Scientist: The target is a DUF2283 domain-containing protein from the Asgard group, possibly just one domain of it: MNISYDRVADALYIKFSNENIAESDEISDGIILDYNKDGKIIGIEILNYSKRNIDLNKLIMLHEEEIVAEVAVCR

The starting design is an 85-residue minibinder: GTVTVDLDVRRIRNPDGEPAIYVAMTLVRTDGGRTETVSRRLLVPLLRVDDRAKAQLRSVIELTREAPEDARLEAAVRELEAVIQ

Predicted complex (target, then binder):
């Protein structure tokens, strides 16, 4: 799992896999899930990250499905 | 100096199931050992593209043209131009 923050765009990217992104959906305002060709979640893109209450220290201790659930309830 | 651009344009659905595009651009300029990064991350609903969204998309297109021509970049730019029209 790799996490990167783009300070200029204020966007956090959580990468679970090096696979190519086949499809993406916006699940909440500015929160985008990336899927591989088999429909597995391979990444999460979070726009306007600095304005959200998301604790990275908590996220790095979670499994992939727990991270998705955690981010999905943060608005 | 050198200019490199990573431009990703994806058609997606918003939470209401409506079409949108996600545009992710990172441009890096390197000149005499100095590096400058320009970044744009845009989410544009396609059913209603307002003047602000058009201006942001035009900015991405202009910035992308600073890099050497590339068929993949040209295809992505064409998608953005179609959205603006």
């Amino acid at each position: 799992m790799n996490i990167s923050y783009d300070r200029v765009a204020d966007a956090l990217y959580i990468k679970f896999s090096n696979e190519n992104i086949a499809e993406s959906d916006e699940i909440s305002d500015g929160i985008i899930l990336d899927y591989n060709k088999d429909g597995k979640i391979i990444g999460i893109e979070i726009l306007n990250y600095s304005k959200r209450n998301i604790d990275l220290n908590k996220l790095i201790m979670l499994h992939e499905e727990e991270i998705v659930a955690e981010v999905a309830v943060c608005r | 100096g050198t200019v490199t651009v990573d431009l990703d344009v994806r058609r997606i659905r918003n939470p209401d199931g409506e079409p949108a595009i996600y545009v992710a651009m990172t441009l890096v300029r390197t000149d005499g050992g100095r590096t400058e990064t320009v970044s744009r991350r845009l989410l544009v609903p396609l059913l209603r593209v307002d003047d602000r969204a058009k201006a942001q998309l035009r900015s991405v297109i202009e910035l992308t043209r600073e890099a050497p021509e590339d068929a993949r970049l040209e295809a992505a730019v064409r998608e953005l131009e179609a959205v603006i029209q």

Where do they meet?

Colleague: Mostly along the target's strands, around D6, S24, E26, I32, D34, E45 and L47. All the structures and binding effects here are inferred by computation, not observed.

On the binder's first strand, R10 hydrogen-bonds to S24 and forms salt bridges with D34 and E45, I12 rests against S24, and R13 pairs backbones with E26. Loop residue P15 lies over E26, I27 and S28. Y22, on the second strand, touches I32 and L47 and hydrogen-bonds to E45. On the third, S39 and R41 engage D6, and L43 meets E26.

Scientist: What does the opening round, R10->Y + P15->K, do?

Colleague: It comes out far behind in the prediction, with no reliable binding arrangement. Tyrosine cannot replace R10's salt bridges to the target's D34 and E45, a plausible cause, though the loop changes too.

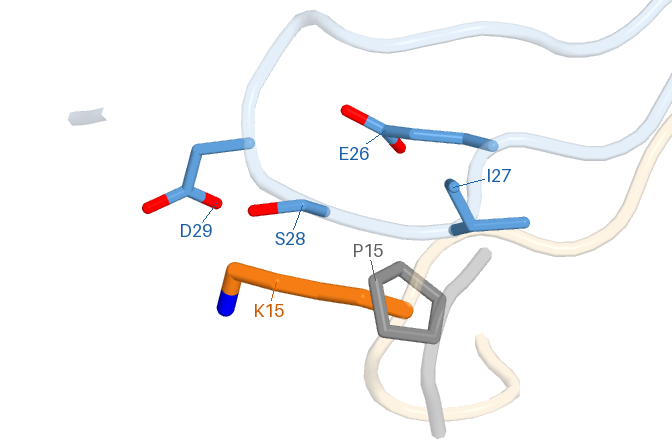
P15->K near target E26, I27, S28 and D29, with the old side chain gray, the new one orange and target residues blue. Throughout, dashed lines are the polar contacts of just the one model drawn; the text counts only contacts that most of the models share.

Scientist: And R10->Y + T37->Y?

Colleague: This is expected to reduce affinity greatly, and again the placement is uncertain. T37 only grazes the target's V8, so I suspect the lost charge at position 10.

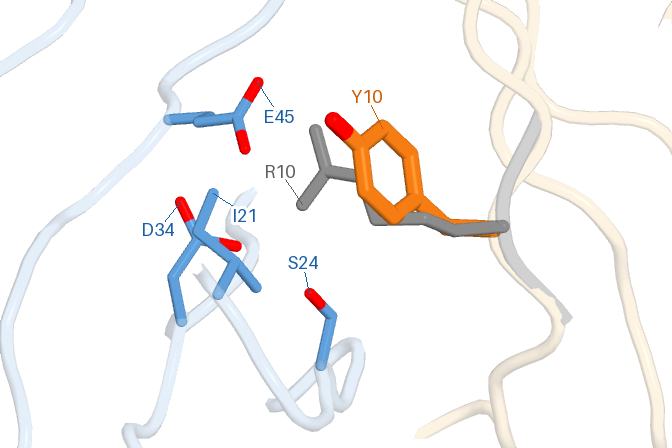
R10->Y, overlaid on the incumbent's pose, near target I21, S24, D34 and E45.

Scientist: What about R41->Y + L43->F, on the third strand?

Colleague: The modelled interaction gets much weaker, with no trustworthy complex. R41's salt bridge to the target's D6 is no longer possible, and a bulkier ring replaces the leucine beside E26. Either could be responsible.

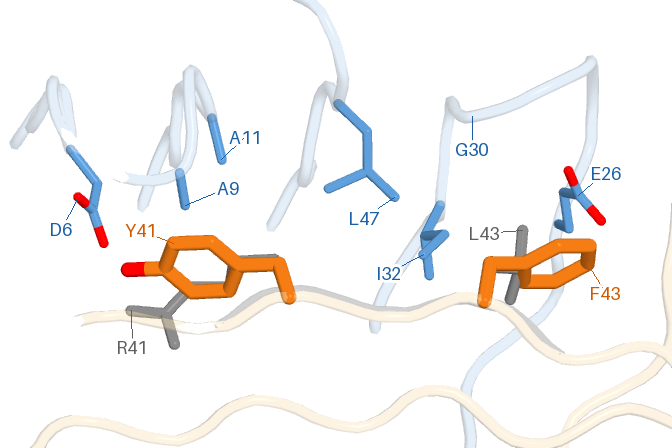
R41->Y + L43->F, overlaid on the incumbent's pose, with target residues including D6, A9 and E26.

Scientist: How does R10->S + I12->Y fare?

Colleague: It falls far behind in the prediction and finds no dependable position. Serine is short and uncharged, a poor substitute opposite the target's acids, while tyrosine may crowd S24.

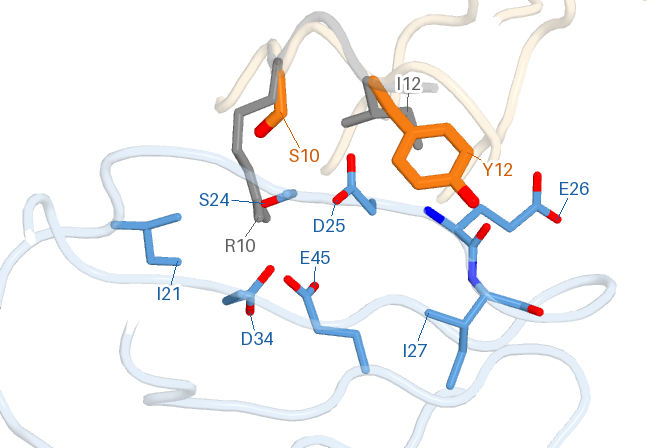
R10->S + I12->Y, overlaid on the incumbent's pose, with target residues including S24, D34 and E45.

Scientist: Next is R10->Y + R11->M + P15->E.

Colleague: Expected affinity drops sharply, and the docking is unresolved. R11 has no lasting target contact to lose. However, R10's charge goes again, and the new glutamate could be repelled by the target's E26 and D29.

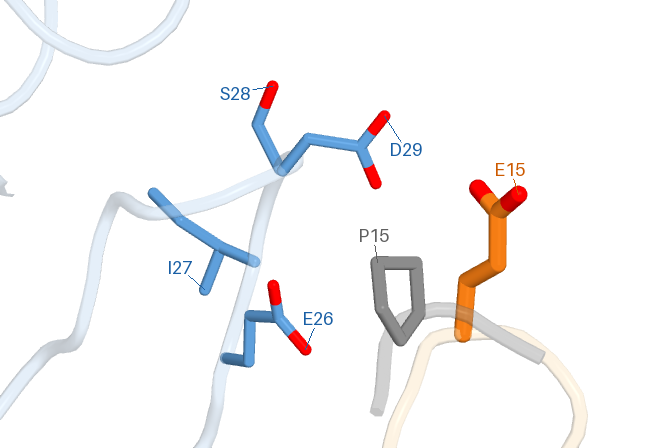
P15->E, overlaid on the incumbent's pose, near target E26, I27, S28 and D29.

Scientist: What happens with P15->A + L43->V?

Colleague: The modelled interaction gets stronger, making this the incumbent. A15 gives up proline's contact with the target's I27 but hydrogen-bonds to E26 through its backbone, perhaps because alanine has the amide hydrogen that proline lacks. V43 touches I32 as well as E26, and binder S39 gains a hydrogen bond to A9's backbone. The two mutations share the credit.

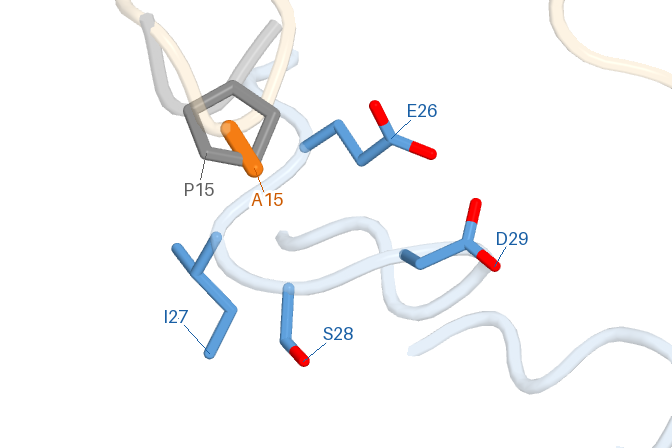
P15->A near target E26, I27, S28 and D29.

Scientist: On that background, R10->K + R41->Y?

Colleague: It comes out far behind in the prediction, without a credible fit. Lysine keeps the charge but lacks arginine's forked tip, which suits bridging the target's D34 and E45. R41's charge disappears too, so lysine alone cannot be blamed.

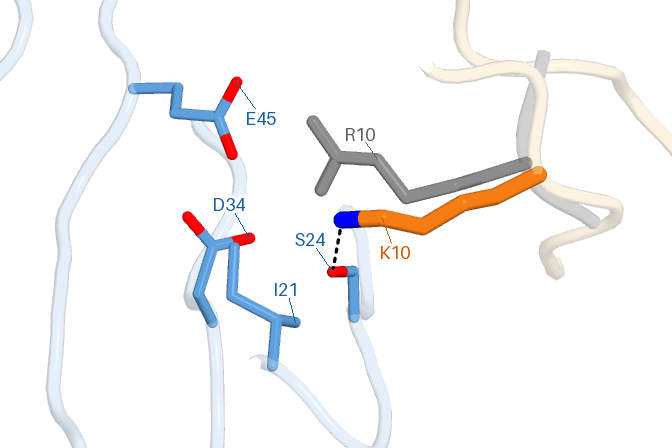
R10->K near target I21, S24, D34 and E45.

Scientist: And R13->K + Y22->R?

Colleague: That pair is expected to enhance affinity and is carried forward. K13 preserves the backbone pairing with the target's E26. Y22's contact with L47 goes, but R22 still touches I32 and takes over from binder R10, hydrogen-bonding to S24 and forming salt bridges with D34 and E45. R41 also gains a salt bridge to E45. My inference is that the acidic patch is better served from position 22, although that mutation is not tested alone.

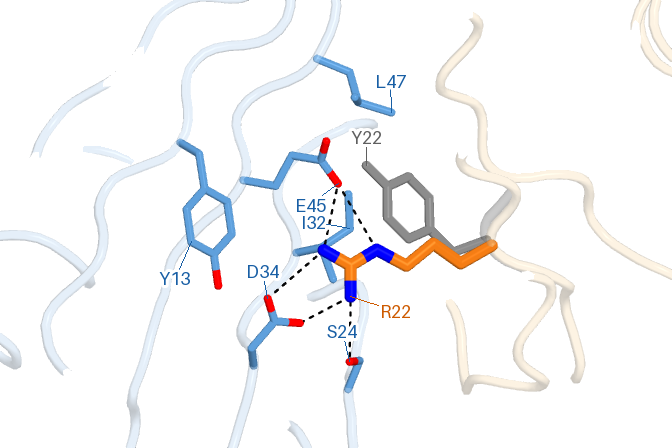
Y22->R with target residues including S24, I32, D34 and E45.

Scientist: What does I12->L + K13->R + A15->P give?

Colleague: A much weaker modelled interaction. L12 still meets the target's S24, and R13 still pairs with E26. Proline, however, removes position 15's backbone bond to E26, and S39 loses its bond to A9. Those losses seem the likeliest explanation.

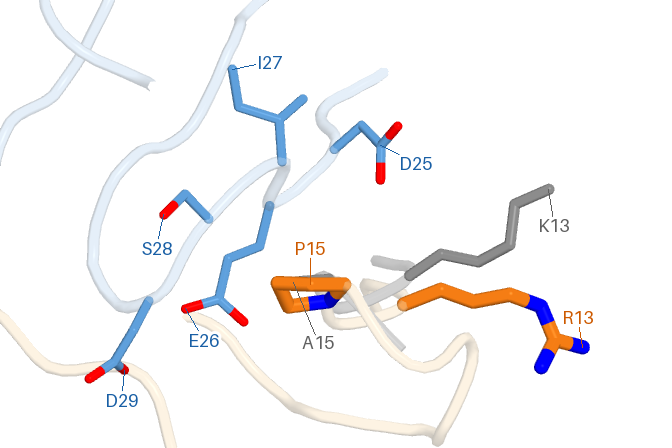
A15->P + K13->R near target D25, E26, I27, S28 and D29.

Scientist: How about R52->E + S59->R, in the binder's first helix?

Colleague: Predicted affinity is essentially unchanged, so the incumbent stays. Neither position makes sustained contact with the target, before or after.

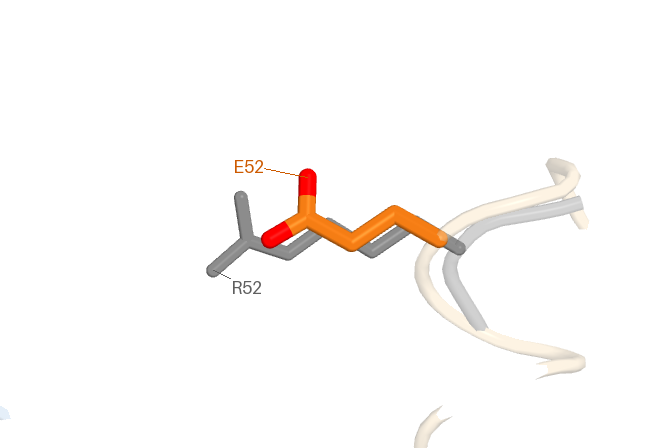
R52->E, with no target residue close enough to draw.

Scientist: Then I12->M + R72->E?

Colleague: This is expected to reduce affinity. Methionine extends beyond the target's S24 to E26 and I32, and A15 adds a hydrogen bond to E26, while binder N14 loses touch with it. Position 72, in the second helix, stays off the interface. The contacts do not clearly explain the decline.

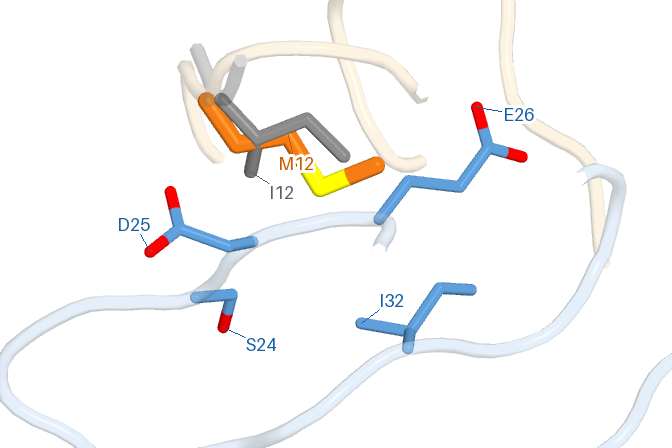
I12->M near target S24, D25, E26 and I32.

Scientist: What of I12->Y + K13->L + N14->S?

Colleague: The prediction puts it far behind, with no settled complex. These mutations rework the stretch lying along the target's S24 and E26. A rigid ring at position 12 may disturb the strand pairing, but its neighbours could matter too.

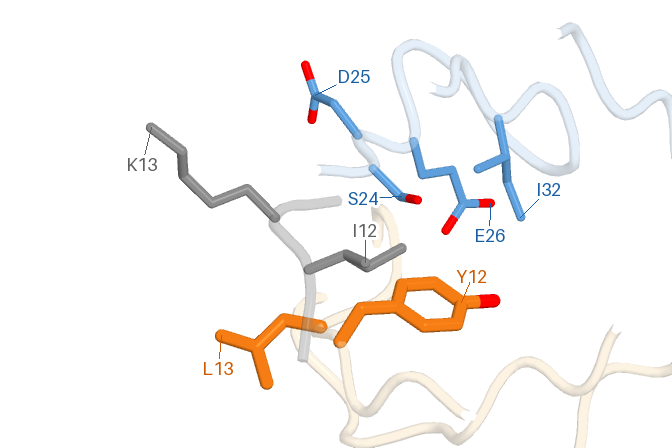
I12->Y + K13->L, near target S24, D25, E26 and I32.

Scientist: And I12->M + L47->E?

Colleague: The modelled interaction gets weaker. M12 again spans the target's S24, E26 and I32, and A15 engages E26 more as N14 lets go. The binder's position 47 is in a loop without lasting target contact, so the cause is unclear.

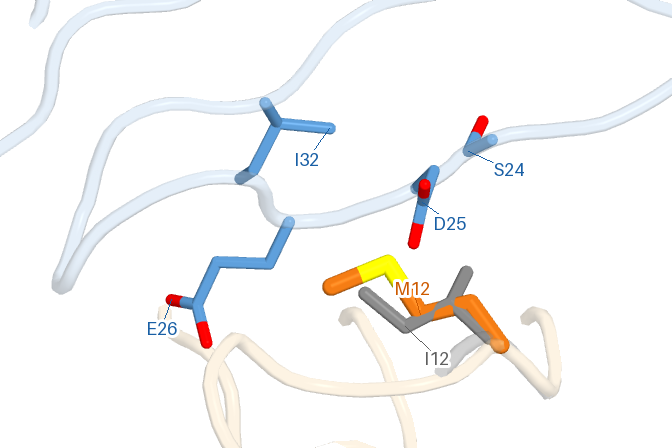
I12->M beside target S24, D25, E26 and I32.

Scientist: What about I12->M + V49->P + E74->R?

Colleague: It comes out ahead in the prediction and becomes the incumbent. M12 now touches the target's D25 along with S24, E26 and I32. A15 again gains contact with E26 as N14 loses it, and R22 leaves I32. Neither P49 nor R74 engages the target. Since both other methionine variants fall behind, M12 alone cannot take the credit. Loop stiffness or overall charge may contribute.

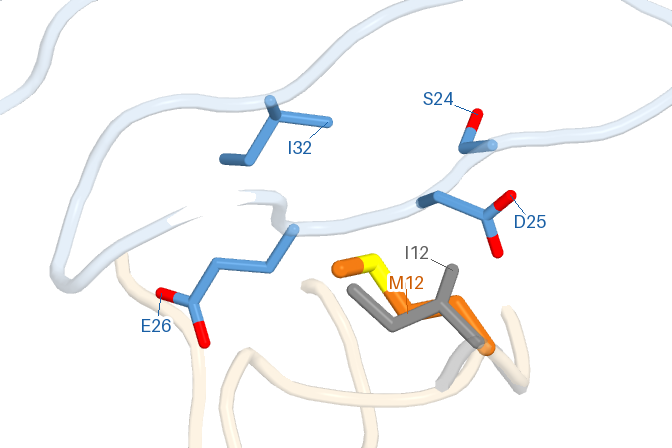
I12->M with target S24, D25, E26 and I32.

Scientist: How does A15->F + R40->Q compare?

Colleague: It is expected to reduce affinity. F15 keeps the hydrogen bonds to the target's E26 and extends to D29, where an acidic loop may offer a greasy ring little. Position 40 remains marginal, brushing A9 but no longer V8, and binder R41 loses contact with A11.

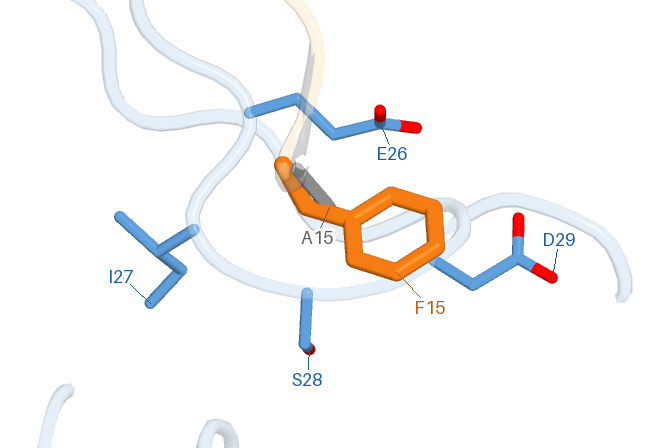
A15->F near target E26, I27, S28 and D29.

Scientist: And V38->A + R41->Y?

Colleague: The modelled interaction gets far weaker. Position 38 gives up only a faint contact with the target's V8. Y41 trades A9 for L47 and replaces the salt bridge to E45 with a hydrogen bond. Binder R10 reclaims S24 and D34 from R22, and M12 loses D25. Removing R41's charge probably unsettles this network, which fits the poor predictions for the other Y41 variants.

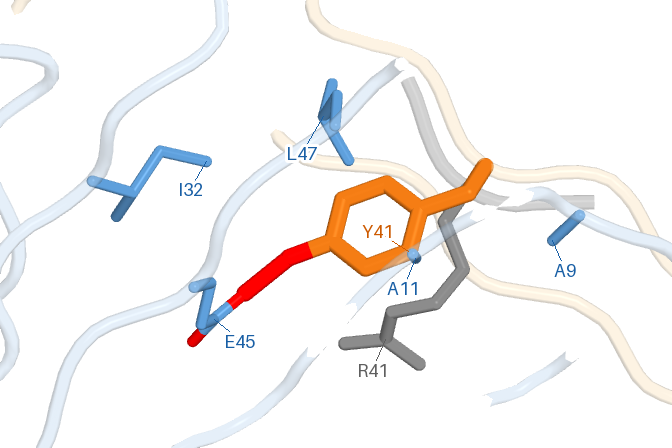
R41->Y near target A9, A11, I32, E45 and L47.

Scientist: Which design is best overall?

Colleague: The one carrying P15->A + L43->V, R13->K + Y22->R and I12->M + V49->P + E74->R. It comes out far ahead of the start in the prediction, with a confidently modelled interface.

Its sequence is: GTVTVDLDVRRMKNADGEPAIRVAMTLVRTDGGRTETVSRRLVVPLLRPDDRAKAQLRSVIELTREAPEDARLRAAVRELEAVIQ

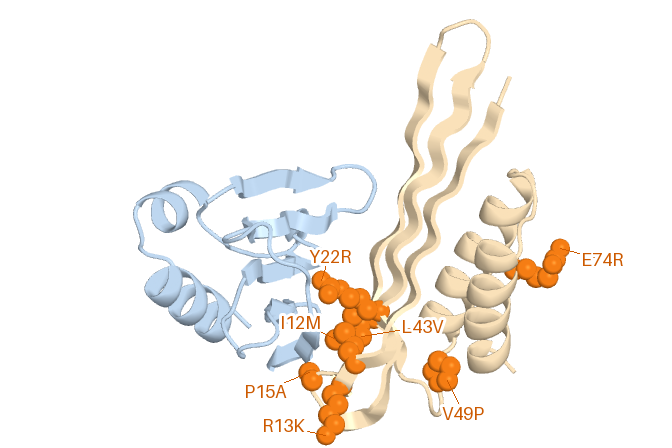
The whole final complex, with the target pale blue, the binder pale orange and side chains differing from the start as orange spheres.

Scientist: So what does this target want from a binder?

Colleague: The predictions favor arginines facing its acids: binder R22 at S24, D34 and E45, and R41 at E45. They favor backbone bonds to E26 from positions 13 and 15, with a small residue such as alanine at 15. Binder S39 hydrogen-bonds to D6 and A9, while compact V43 and, depending on its companions, flexible M12 cover E26 and I32.

Variants with tyrosine at 12 or 41, or with proline restored or phenylalanine introduced at 15, are disfavored, though always alongside other mutations. So are those replacing R10 before R22 is in place. Extra contacts alone do not ensure a better prediction.